# Mutating a nanobody against a DUF4382 domain

The surface this nanobody covered in the models was a stretch of beta strands and neighbouring loops on a DUF4382 domain-containing protein from Algoriphagus. It mixed aromatic and aliphatic side chains with scattered charges.

Target: MLLLACSAVAWSCNEFDSSPKALVNVLLIDAPAQWDSVIVEIQGIELEFVPNGREGEIQKIFLPYEPGDKQVDVSQLVGGTALPVARSEMQLGQITGITLRLGPGNSLFLDEDRYPLELPGGKTDYFQALDIDLESGISYDLVLDFDLEKSIQVTSPNPLILDFNPTISAYSGIGRGDLTGTTSPTDLRPVIYAIRNVDSVSTHVNTSGNFLFRLDPGNYTIYIDPKDIEYSDTLFNVEIKTGKTTPLDRITLTKK

Starting nanobody: QVQLAESGGGLVQAGGSLRLSCAASGRGFRTLLMGWFRQAPGKERDFVAGILLPKDFSYYADSVKGRFTITRDNYKNTLYLQMDSLKPEDTAVYYCKGIFIHREYDTELDVWGQGTLVTVSS

A model of the two together, with the target as the first chain:
């Protein structure tokens, strides 16, 4: 409409992109283990994207992790804490995949000792398929979950020898449901497992006893290991529904 | 490291029974979960039965409830699947799976067995 006023400079009238866009945030979270810290070097995120009207044309968009120190303590990304690792305004279309690109500077700290974590075969790229349709005016949170308990394997306990096999999952927060809860007493550090079939994901509580899962919809068995021989473990079932938060009543861990 | 070894597969007539075994070996780990999956030719691997070891809590796919029983011999570190009232649709390679937790560091190890073939003839 007003672009006709730019017709005498016709090529300049199209310089401002007014097409609808979506905001995409990529957030990193973790499932902690009993390490003092786990440092990973994050190079960035690569998105696979198919714009509307370009069926079959996959674009790869690399979003570098911009902080100067690319080394991140991922073991602290629990209890609702997430690290923004990328942010992009994108044309409408479909995100079909996400790749986390790691660098070589990975390490684990335990009892004042540093243990290097070597990428298996030097592999830097960890791809996960996605199916996310981008609609105008919506902000999308894509979550990368770095599963430390599955990523790090102890091959020898004395001397301590570790294998590092990065295990991540990726999802849109829209396609999942949240499970929230609080355990007491707060001086315990239980591990909470969400179990379906013969699969598990785990998390720990924060210092206030709070935990959060983001799970695919379905029925889960929740198993709580109190990590203290004087306390009883706990088992119960829960249903997770897309787009809903399931808040649990406070879970009081009891002595045997 | 943890290793799983299945046994007990074979050929059986419809209505018959088989017992599958899955022996777990390895040190330094406790068992969180064990169970069975099956894969018919050309199909995806399907869940059959599982057990949460700390609570001795067993659970089953709907298609096998009442016919299959999962148990564990803690002394022998062996998981069993008793399969009764077998049907031709139960024909598949049966796989044992275990989820093991390092006793000291809580790292998680997912382990599959190599599979054992069960054929149910009519």
């Amino acid at each position: 409409m007003l672009l006709l006023a730019c017709s005498a400079v016709a090529w300049s009238c199209n310089e401002f992109d007014s097409s609808p866009k979506a905001l995409v945030n990529v957030l990193l979270i973790d499932a902690p283990a009993q390490w003092d810290s786990v440092i990973v070097e994050i190079q960035g995120i690569e998105l696979e994207f198919v714009p509307n009207g370009r069926e079959g044309e996959i674009q790869k968009i690399f979003l570098p992790y911009e902080p100067g120190d690319k080394q991140v303590d991922v073991s602290q990304l629990v209890g609702g804490t997430a690290l923004p690792v990328a942010r992009s305004e994108m044309q409408l279309g479909q995100i079909t995949g996400i790749t986390l690109r790691l660098g070589p500077g990975n390490s684990l700290f335990l009892d004042e000792d540093r243990y290097p974590l070597e990428l298996p075969g030097g592999k830097t790229d960890y791809f996960q398929a996605l199916d996310i349709d981008l609609e105008s005016g919506i902000s999308y949170d894509l979550v990368l979950d770095f599963d430390l308990e599955k990523s790090i394997q102890v091959t020898s306990p004395n001397p301590l020898i570790l294998d590092f096999n990065p295990t991540i999952s990726a999802y849109s927060g829209i396609g999942r449901g949240d499970l929230t809860g609080t355990t007491s007493p707060t001086d315990l550090r239980p591990v909470i497992y969400a179990i379906r079939n013969v699969d598990s994901v785990s998390t720990h509580v924060n210092t206030s006893g709070n935990f959060l899962f983001r799970l695919d919809p379905g029925n889960y068995t929740i198993y709580i290991d109190p990590k203290d021989i004087e306390y009883s473990d706990t088992l119960f079932n829960v249903e997770i529904k897309t787009g809903k938060t399931t808040p649990l009543d406070r879970i009081t861990l009891t002595k045997k | 490291q943890v290793q799983l070894a299945e046994s007990g597969g074979g050929l059986v007539q419809a209505g018959g029974s088989l017992r599958l075994s899955c022996a777990a070996s390895g040190r330094g780990f406790r068992t969180l979960l064990m169970g069975w999956f099956r894969q018919a030719p050309g199909k995806e691997r399907d869940f059959v039965a599982g057990i949460l070891l700390p609570k001795d809590f067993s659970y089953y796919a709907d298609s096998v409830k009442g016919r299959f029983t999962i148990t564990r011999d803690n002394y022998k570190n062996t998981l069993y699947l008793q399969m009764d009232s077998l049907k031709p649709e139960d024909t598949a390679v049966y796989y044992c799976k275990g989820i093991f937790i390092h006793r000291e560091y809580d790292t998680e190890l997912d382990v599959w067995g190599q599979g054992t073939l069960v054929t149910v003839s009519s």

Every structure here was predicted, and every effect came from comparing modelled interfaces, with nothing measured. Numbering runs sequentially along each chain, not by an antibody scheme. Each mutant was built on the best design so far, the incumbent, and compared with it.

## I99->V and I101->V

In the binder's CDR3, I99 rested on target V198 and I101 on target Y193. Following these mutations, the target was predicted to be bound better, and the mutant became the incumbent.

Both valines kept those partners, while binder D106 picked up target V191 and H204. The smaller side chains may have let the loop settle differently, though neither was tested alone.

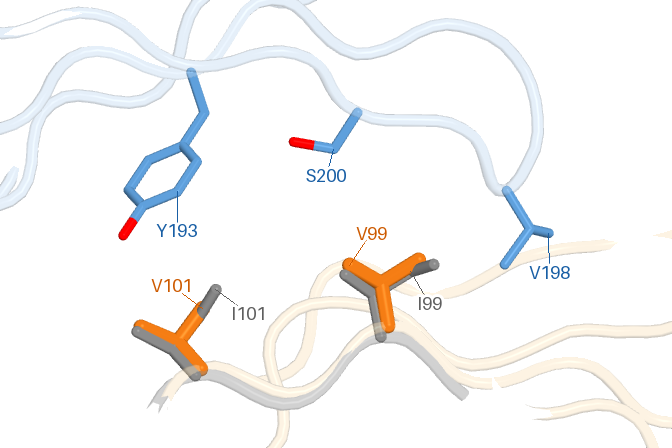
I99->V and I101->V near Y193, V198 and S200, with old side chains gray, new ones orange and target residues blue. Here and below, any dashes link polar atoms that lie close in one sampled model; some don't hold up in repeat predictions, and the text doesn't count them.

## Y105->L, E108->K and L109->T

In CDR3, Y105 lay against target Q34, W35, V154, P157 and L160. E108 touched K150 and Y193 and hydrogen-bonded to E149, Q153, S200 and S202, while L109 met Q153. This variant was expected to bind the target far worse.

L105 and T109 found no lasting partner, and K108 held only the backbone of S200. Much of the loop's grip had gone, which likely explained the drop.

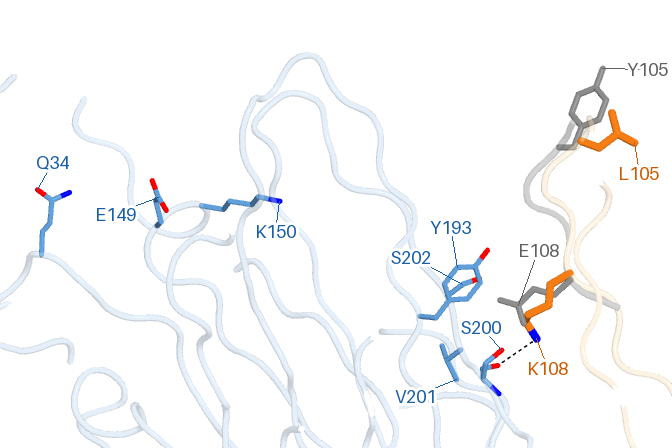
E108->K and Y105->L with target Q34, E149, K150 and Y193.

## Y59->G, H102->N and Y105->W

CDR2's Y59 packed against target N197 and hydrogen-bonded to its backbone. H102 touched V154, and Y105 occupied the patch around W35. The modelled interaction with the target suffered.

Glycine gave up N197, and N102 only grazed V154. Tryptophan kept much of tyrosine's patch and added target L110, so the cost may have lain with the other mutations.

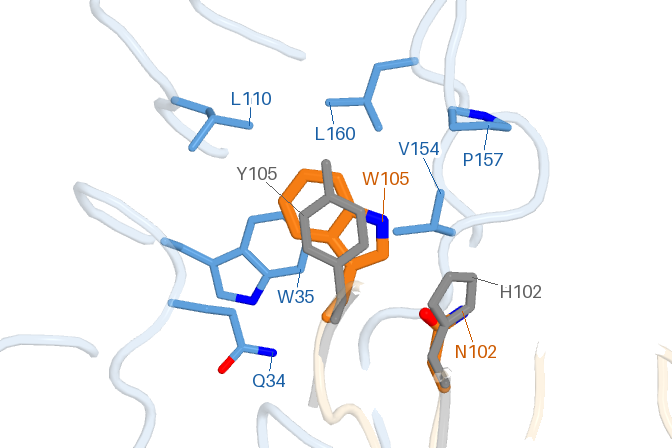
Y105->W and H102->N with target W35, L110, V154 and L160.

## L33->V

CDR1's L33 sat against target I195 and V198. The variant's predicted affinity came out about even with the incumbent's, so it was not kept.

Valine reached both partners, suggesting that a shorter hydrophobic side chain sufficed.

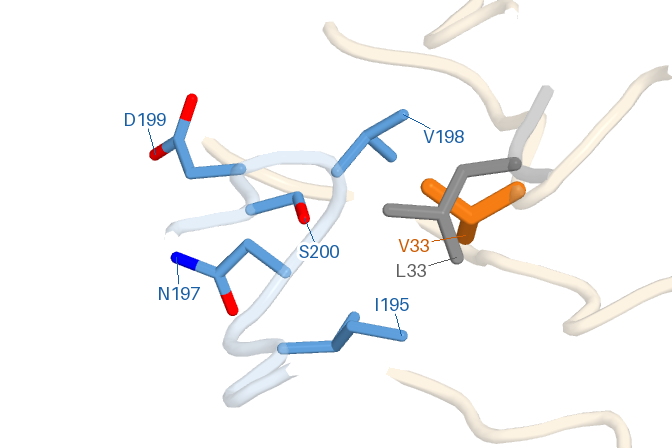
L33->V beside target I195 and V198.

## G35->V and D110->Q

Binder G35, in CDR1, just brushed target V198, and CDR3's D110 formed a salt bridge with K150. These mutations were predicted to impair binding severely.

The mutant could not be placed reliably on the target. Glutamine gave up the charge and valine may have crowded glycine's spot, but there were no dependable contacts to check.

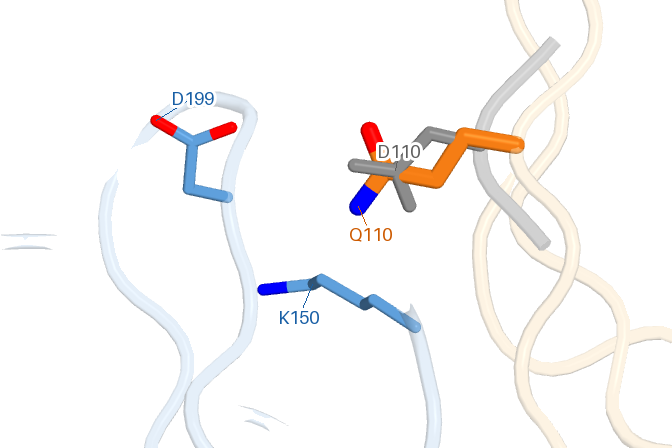
D110->Q with target K150 and D199.

## L52->I

CDR2's L52 leaned on target Y223 and L235. After this mutation, the target was predicted to be bound about as well as by the incumbent, which stayed.

Isoleucine kept L235 and exchanged Y223 for I195 and T221, apparently an even trade in packing.

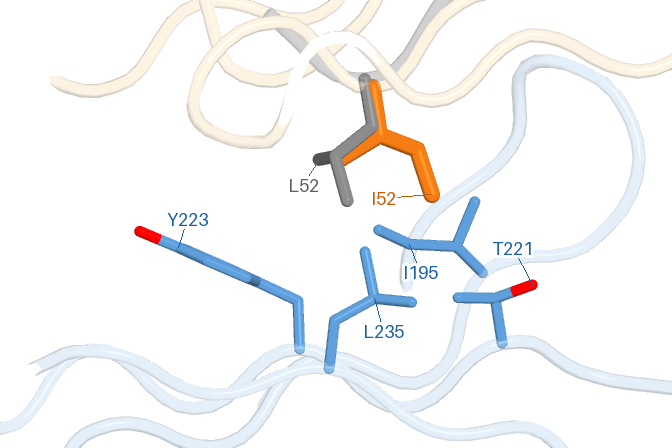
L52->I among target I195, T221, Y223 and L235.

## L33->V, D106->H and L109->S

L33 touched target I195 and V198, and L109 touched Q153. D106 formed a salt bridge with K227, packed against V191 and hydrogen-bonded to Q34 and H204. The variant was expected to bind the target worse.

V33 kept its partners and S109 hydrogen-bonded to Q153, but H106 touched Q34 and K227 without a salt bridge. Since L33->V alone had been neutral, suspicion fell on the CDR3 mutations.

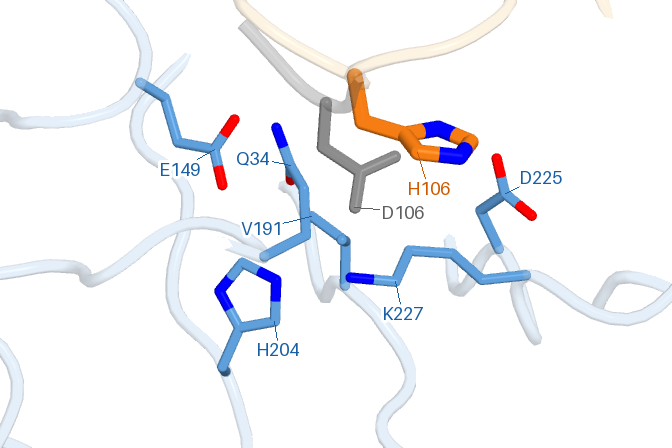
D106->H with target Q34, V191, H204 and K227.

## R30->Q and D106->I

CDR1's R30 paired with target D225, and D106 with target K227. The predicted interaction suffered.

Q30 had no stable contact. I106 packed widely, against Q34, E149, V191, H204 and K227, but that apparently could not make up for two lost salt bridges.

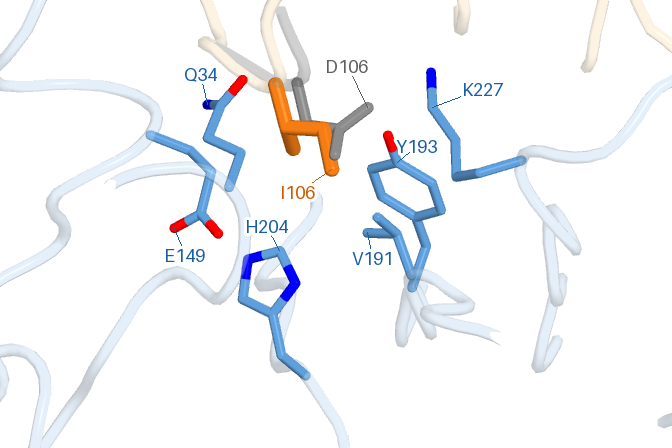
D106->I with target Q34, E149, V191, H204 and K227.

## F29->Y, L52->I and E108->L

CDR1's F29 skimmed target Q153 and V154, and L52 touched Y223 and L235. E108 lay against K150 and Y193, its side chain hydrogen-bonding to S200 and S202. The variant's computed affinity came out ahead, making it the incumbent.

Y29 hydrogen-bonded to the backbone of V154, and I52 shifted as before. L108 lost the serine bonds but kept its backbone bonds to E149 and Q153 and added packing against V201. With L52->I neutral alone, the gain plausibly involved the new hydroxyl, the leucine or both.

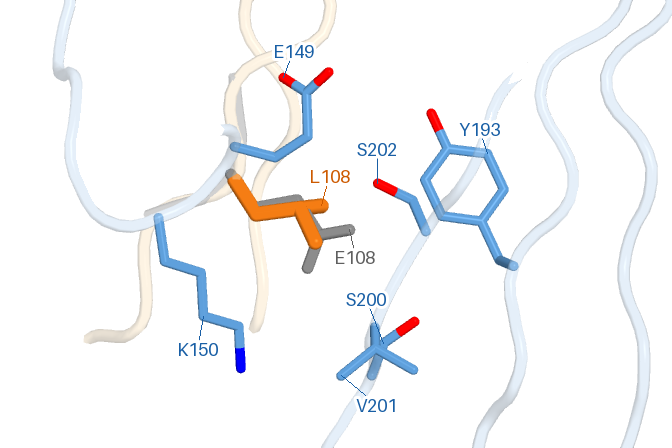
E108->L with target E149, K150, Y193 and V201.

## R30->F and L33->R

R30 now bonded to target Y193 as well as D225, while L33 still sat on I195 and V198. These mutations were predicted to weaken binding drastically.

No trustworthy binding mode emerged. Removing a salt bridge and pushing a charge into a hydrophobic contact were both plausible causes.

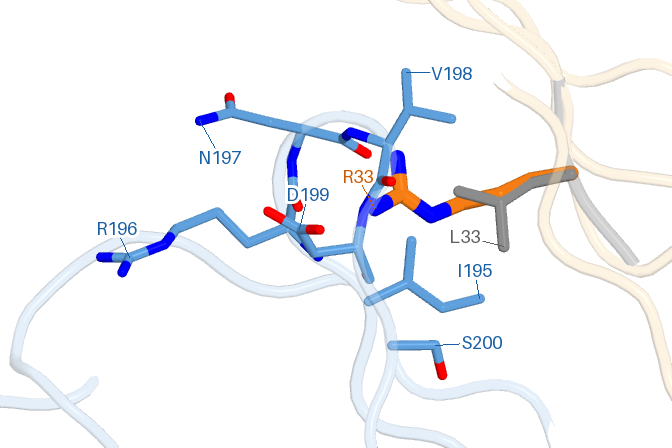
L33->R, laid onto the earlier design's pose, near target I195 and V198.

## Y105->K

Y105 packed against target W35, V154, P157 and L160. Following this mutation, the target was predicted to be bound far worse.

Lysine only brushed Q34, and binder H102, E104 and T107 lost contacts too. This lone mutation suggested that the ring anchored its loop on a greasy patch ill suited to a flexible, charged side chain.

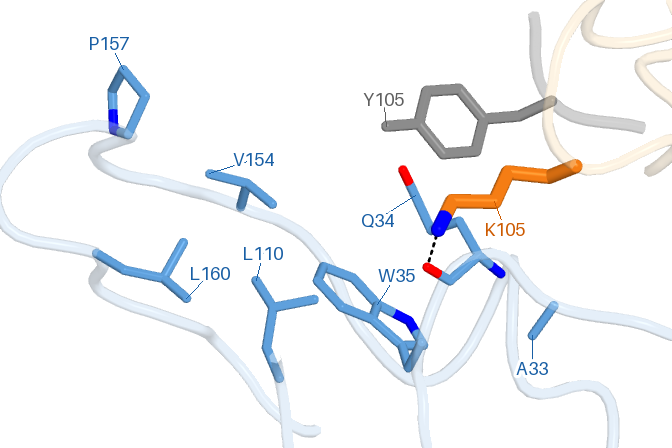
Y105->K with target Q34, W35, V154, P157 and L160.

## T31->A

CDR1's T31 had no persistent contact with the target. The variant was expected to bind about equally, and was not kept.

Alanine made no contact either, as might be expected of a position outside the interface.

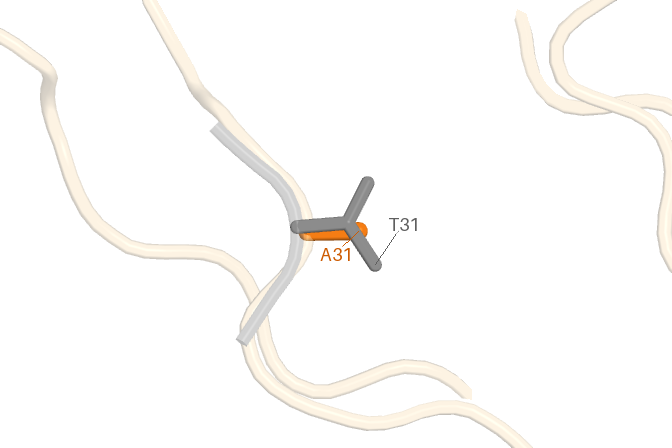
T31->A, with no target residue close enough to draw.

## F57->Y

CDR2's F57 rested on target L235. The modelled interaction was essentially unaffected, and the incumbent stayed.

Tyrosine kept L235 and hydrogen-bonded to N237. That bond may simply have replaced bonds to water.

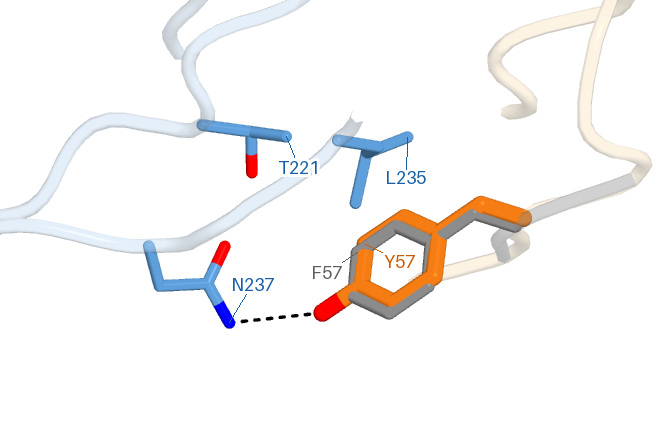
F57->Y beside target T221, L235 and N237.

## V101->I, T107->K and L109->V

In CDR3, V101 touched target Y193, T107 touched W35 and L109 touched Q153. The variant's predicted affinity came out far behind.

I101 kept Y193, but K107 moved to Q153 and V109 lost steady contact. Binder Y105 also left W35 and P157, so the mutations together seemed to unseat the loop.

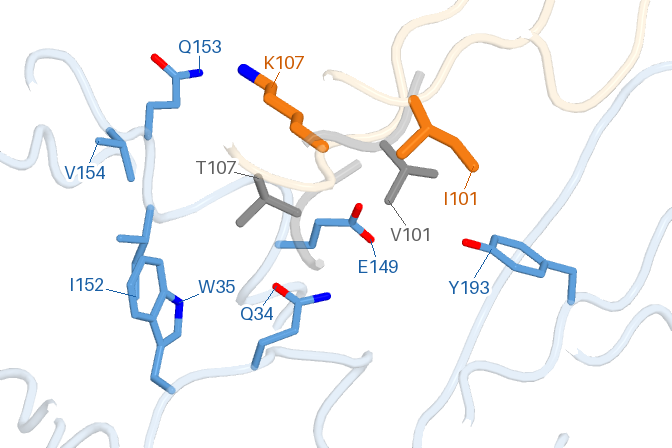
T107->K and V101->I with target W35, Q153 and Y193.

## L33->V

L33 still touched target I195 and V198, in an incumbent that now carried Y29, I52 and L108. The mutation was predicted to improve binding, and this mutant became the incumbent.

Valine kept both partners. Binder V99 gained target D199, while I52 lost L235 and K55 lost Y223. These shifts did not clearly explain the gain, but the earlier neutral result suggested that the background mattered.

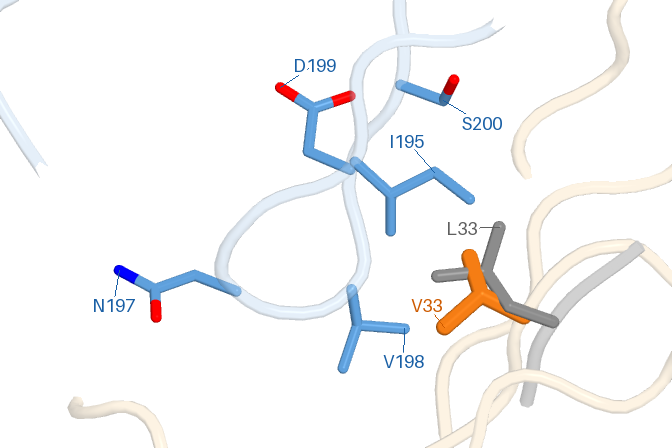
L33->V with target I195, V198 and D199.

## T107->I and D110->R

T107 touched target W35, and D110 paired with K150 while lying near the like-charged D199. With these mutations, the target was predicted to be bound far worse.

I107 kept W35. R110 bridged to D199 but faced the positive K150, and binder L108 lost its K150 packing and its backbone bond to E149. The reversed charge may have dislodged the loop, though it was not tested alone.

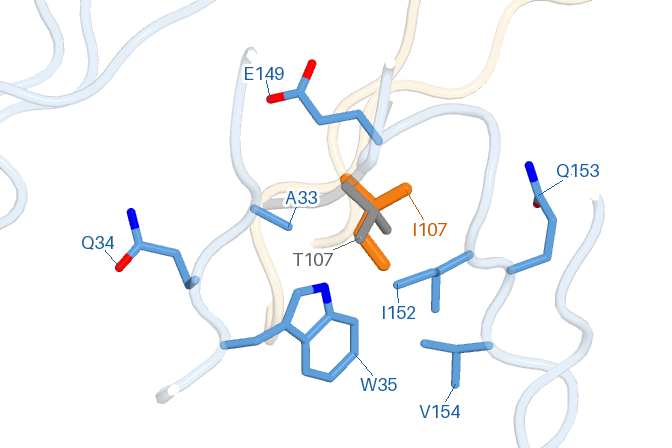
T107->I with target Q34, W35 and Q153.

## What this target wants from a binder

The best design carried F29->Y, L33->V, L52->I, I99->V, I101->V and E108->L. It had a confidently modelled interface and was predicted to bind far better than the starting nanobody.

Final nanobody: QVQLAESGGGLVQAGGSLRLSCAASGRGYRTLVMGWFRQAPGKERDFVAGIILPKDFSYYADSVKGRFTITRDNYKNTLYLQMDSLKPEDTAVYYCKGVFVHREYDTLLDVWGQGTLVTVSS

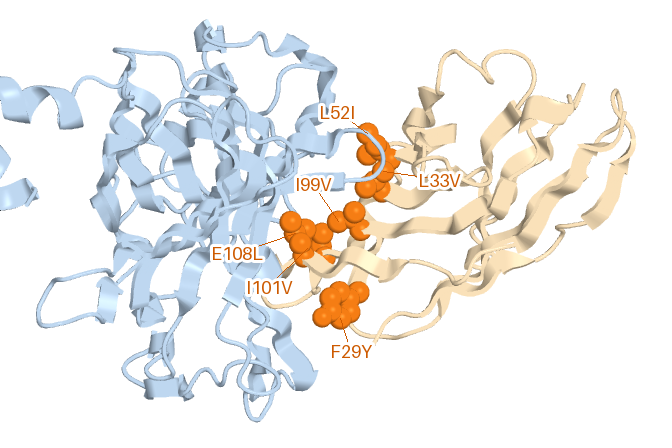
The final complex, with the target pale blue, the binder pale orange and side chains that differ from the start as orange spheres.

The predictions favored hydrophobic cover for target Y193, I195, V198 and Y223, supplied by binder L32, V33, I52, P54 and V101, with framework F37 and F47. In CDR3 they favored tyrosine at 105 against target W35, V154, P157 and L160, threonine at 107, and leucine at 108 with its backbone bonded to E149 and Q153.

They also favored keeping the salt bridges from binder R30, K55, K97, D106 and D110 to target D225, D233, D199, K227 and K150, respectively. Mutants that gave up R30, D106 or D110 all fared worse, though always with other mutations present.

The clearest thing to avoid was lysine at binder position 105. Positive charges at 33, 107, 108 and 110, and replacements for L109, appeared only in losing combinations. Positions 31 and 57 tolerated the mild mutations tried, with no predicted gain.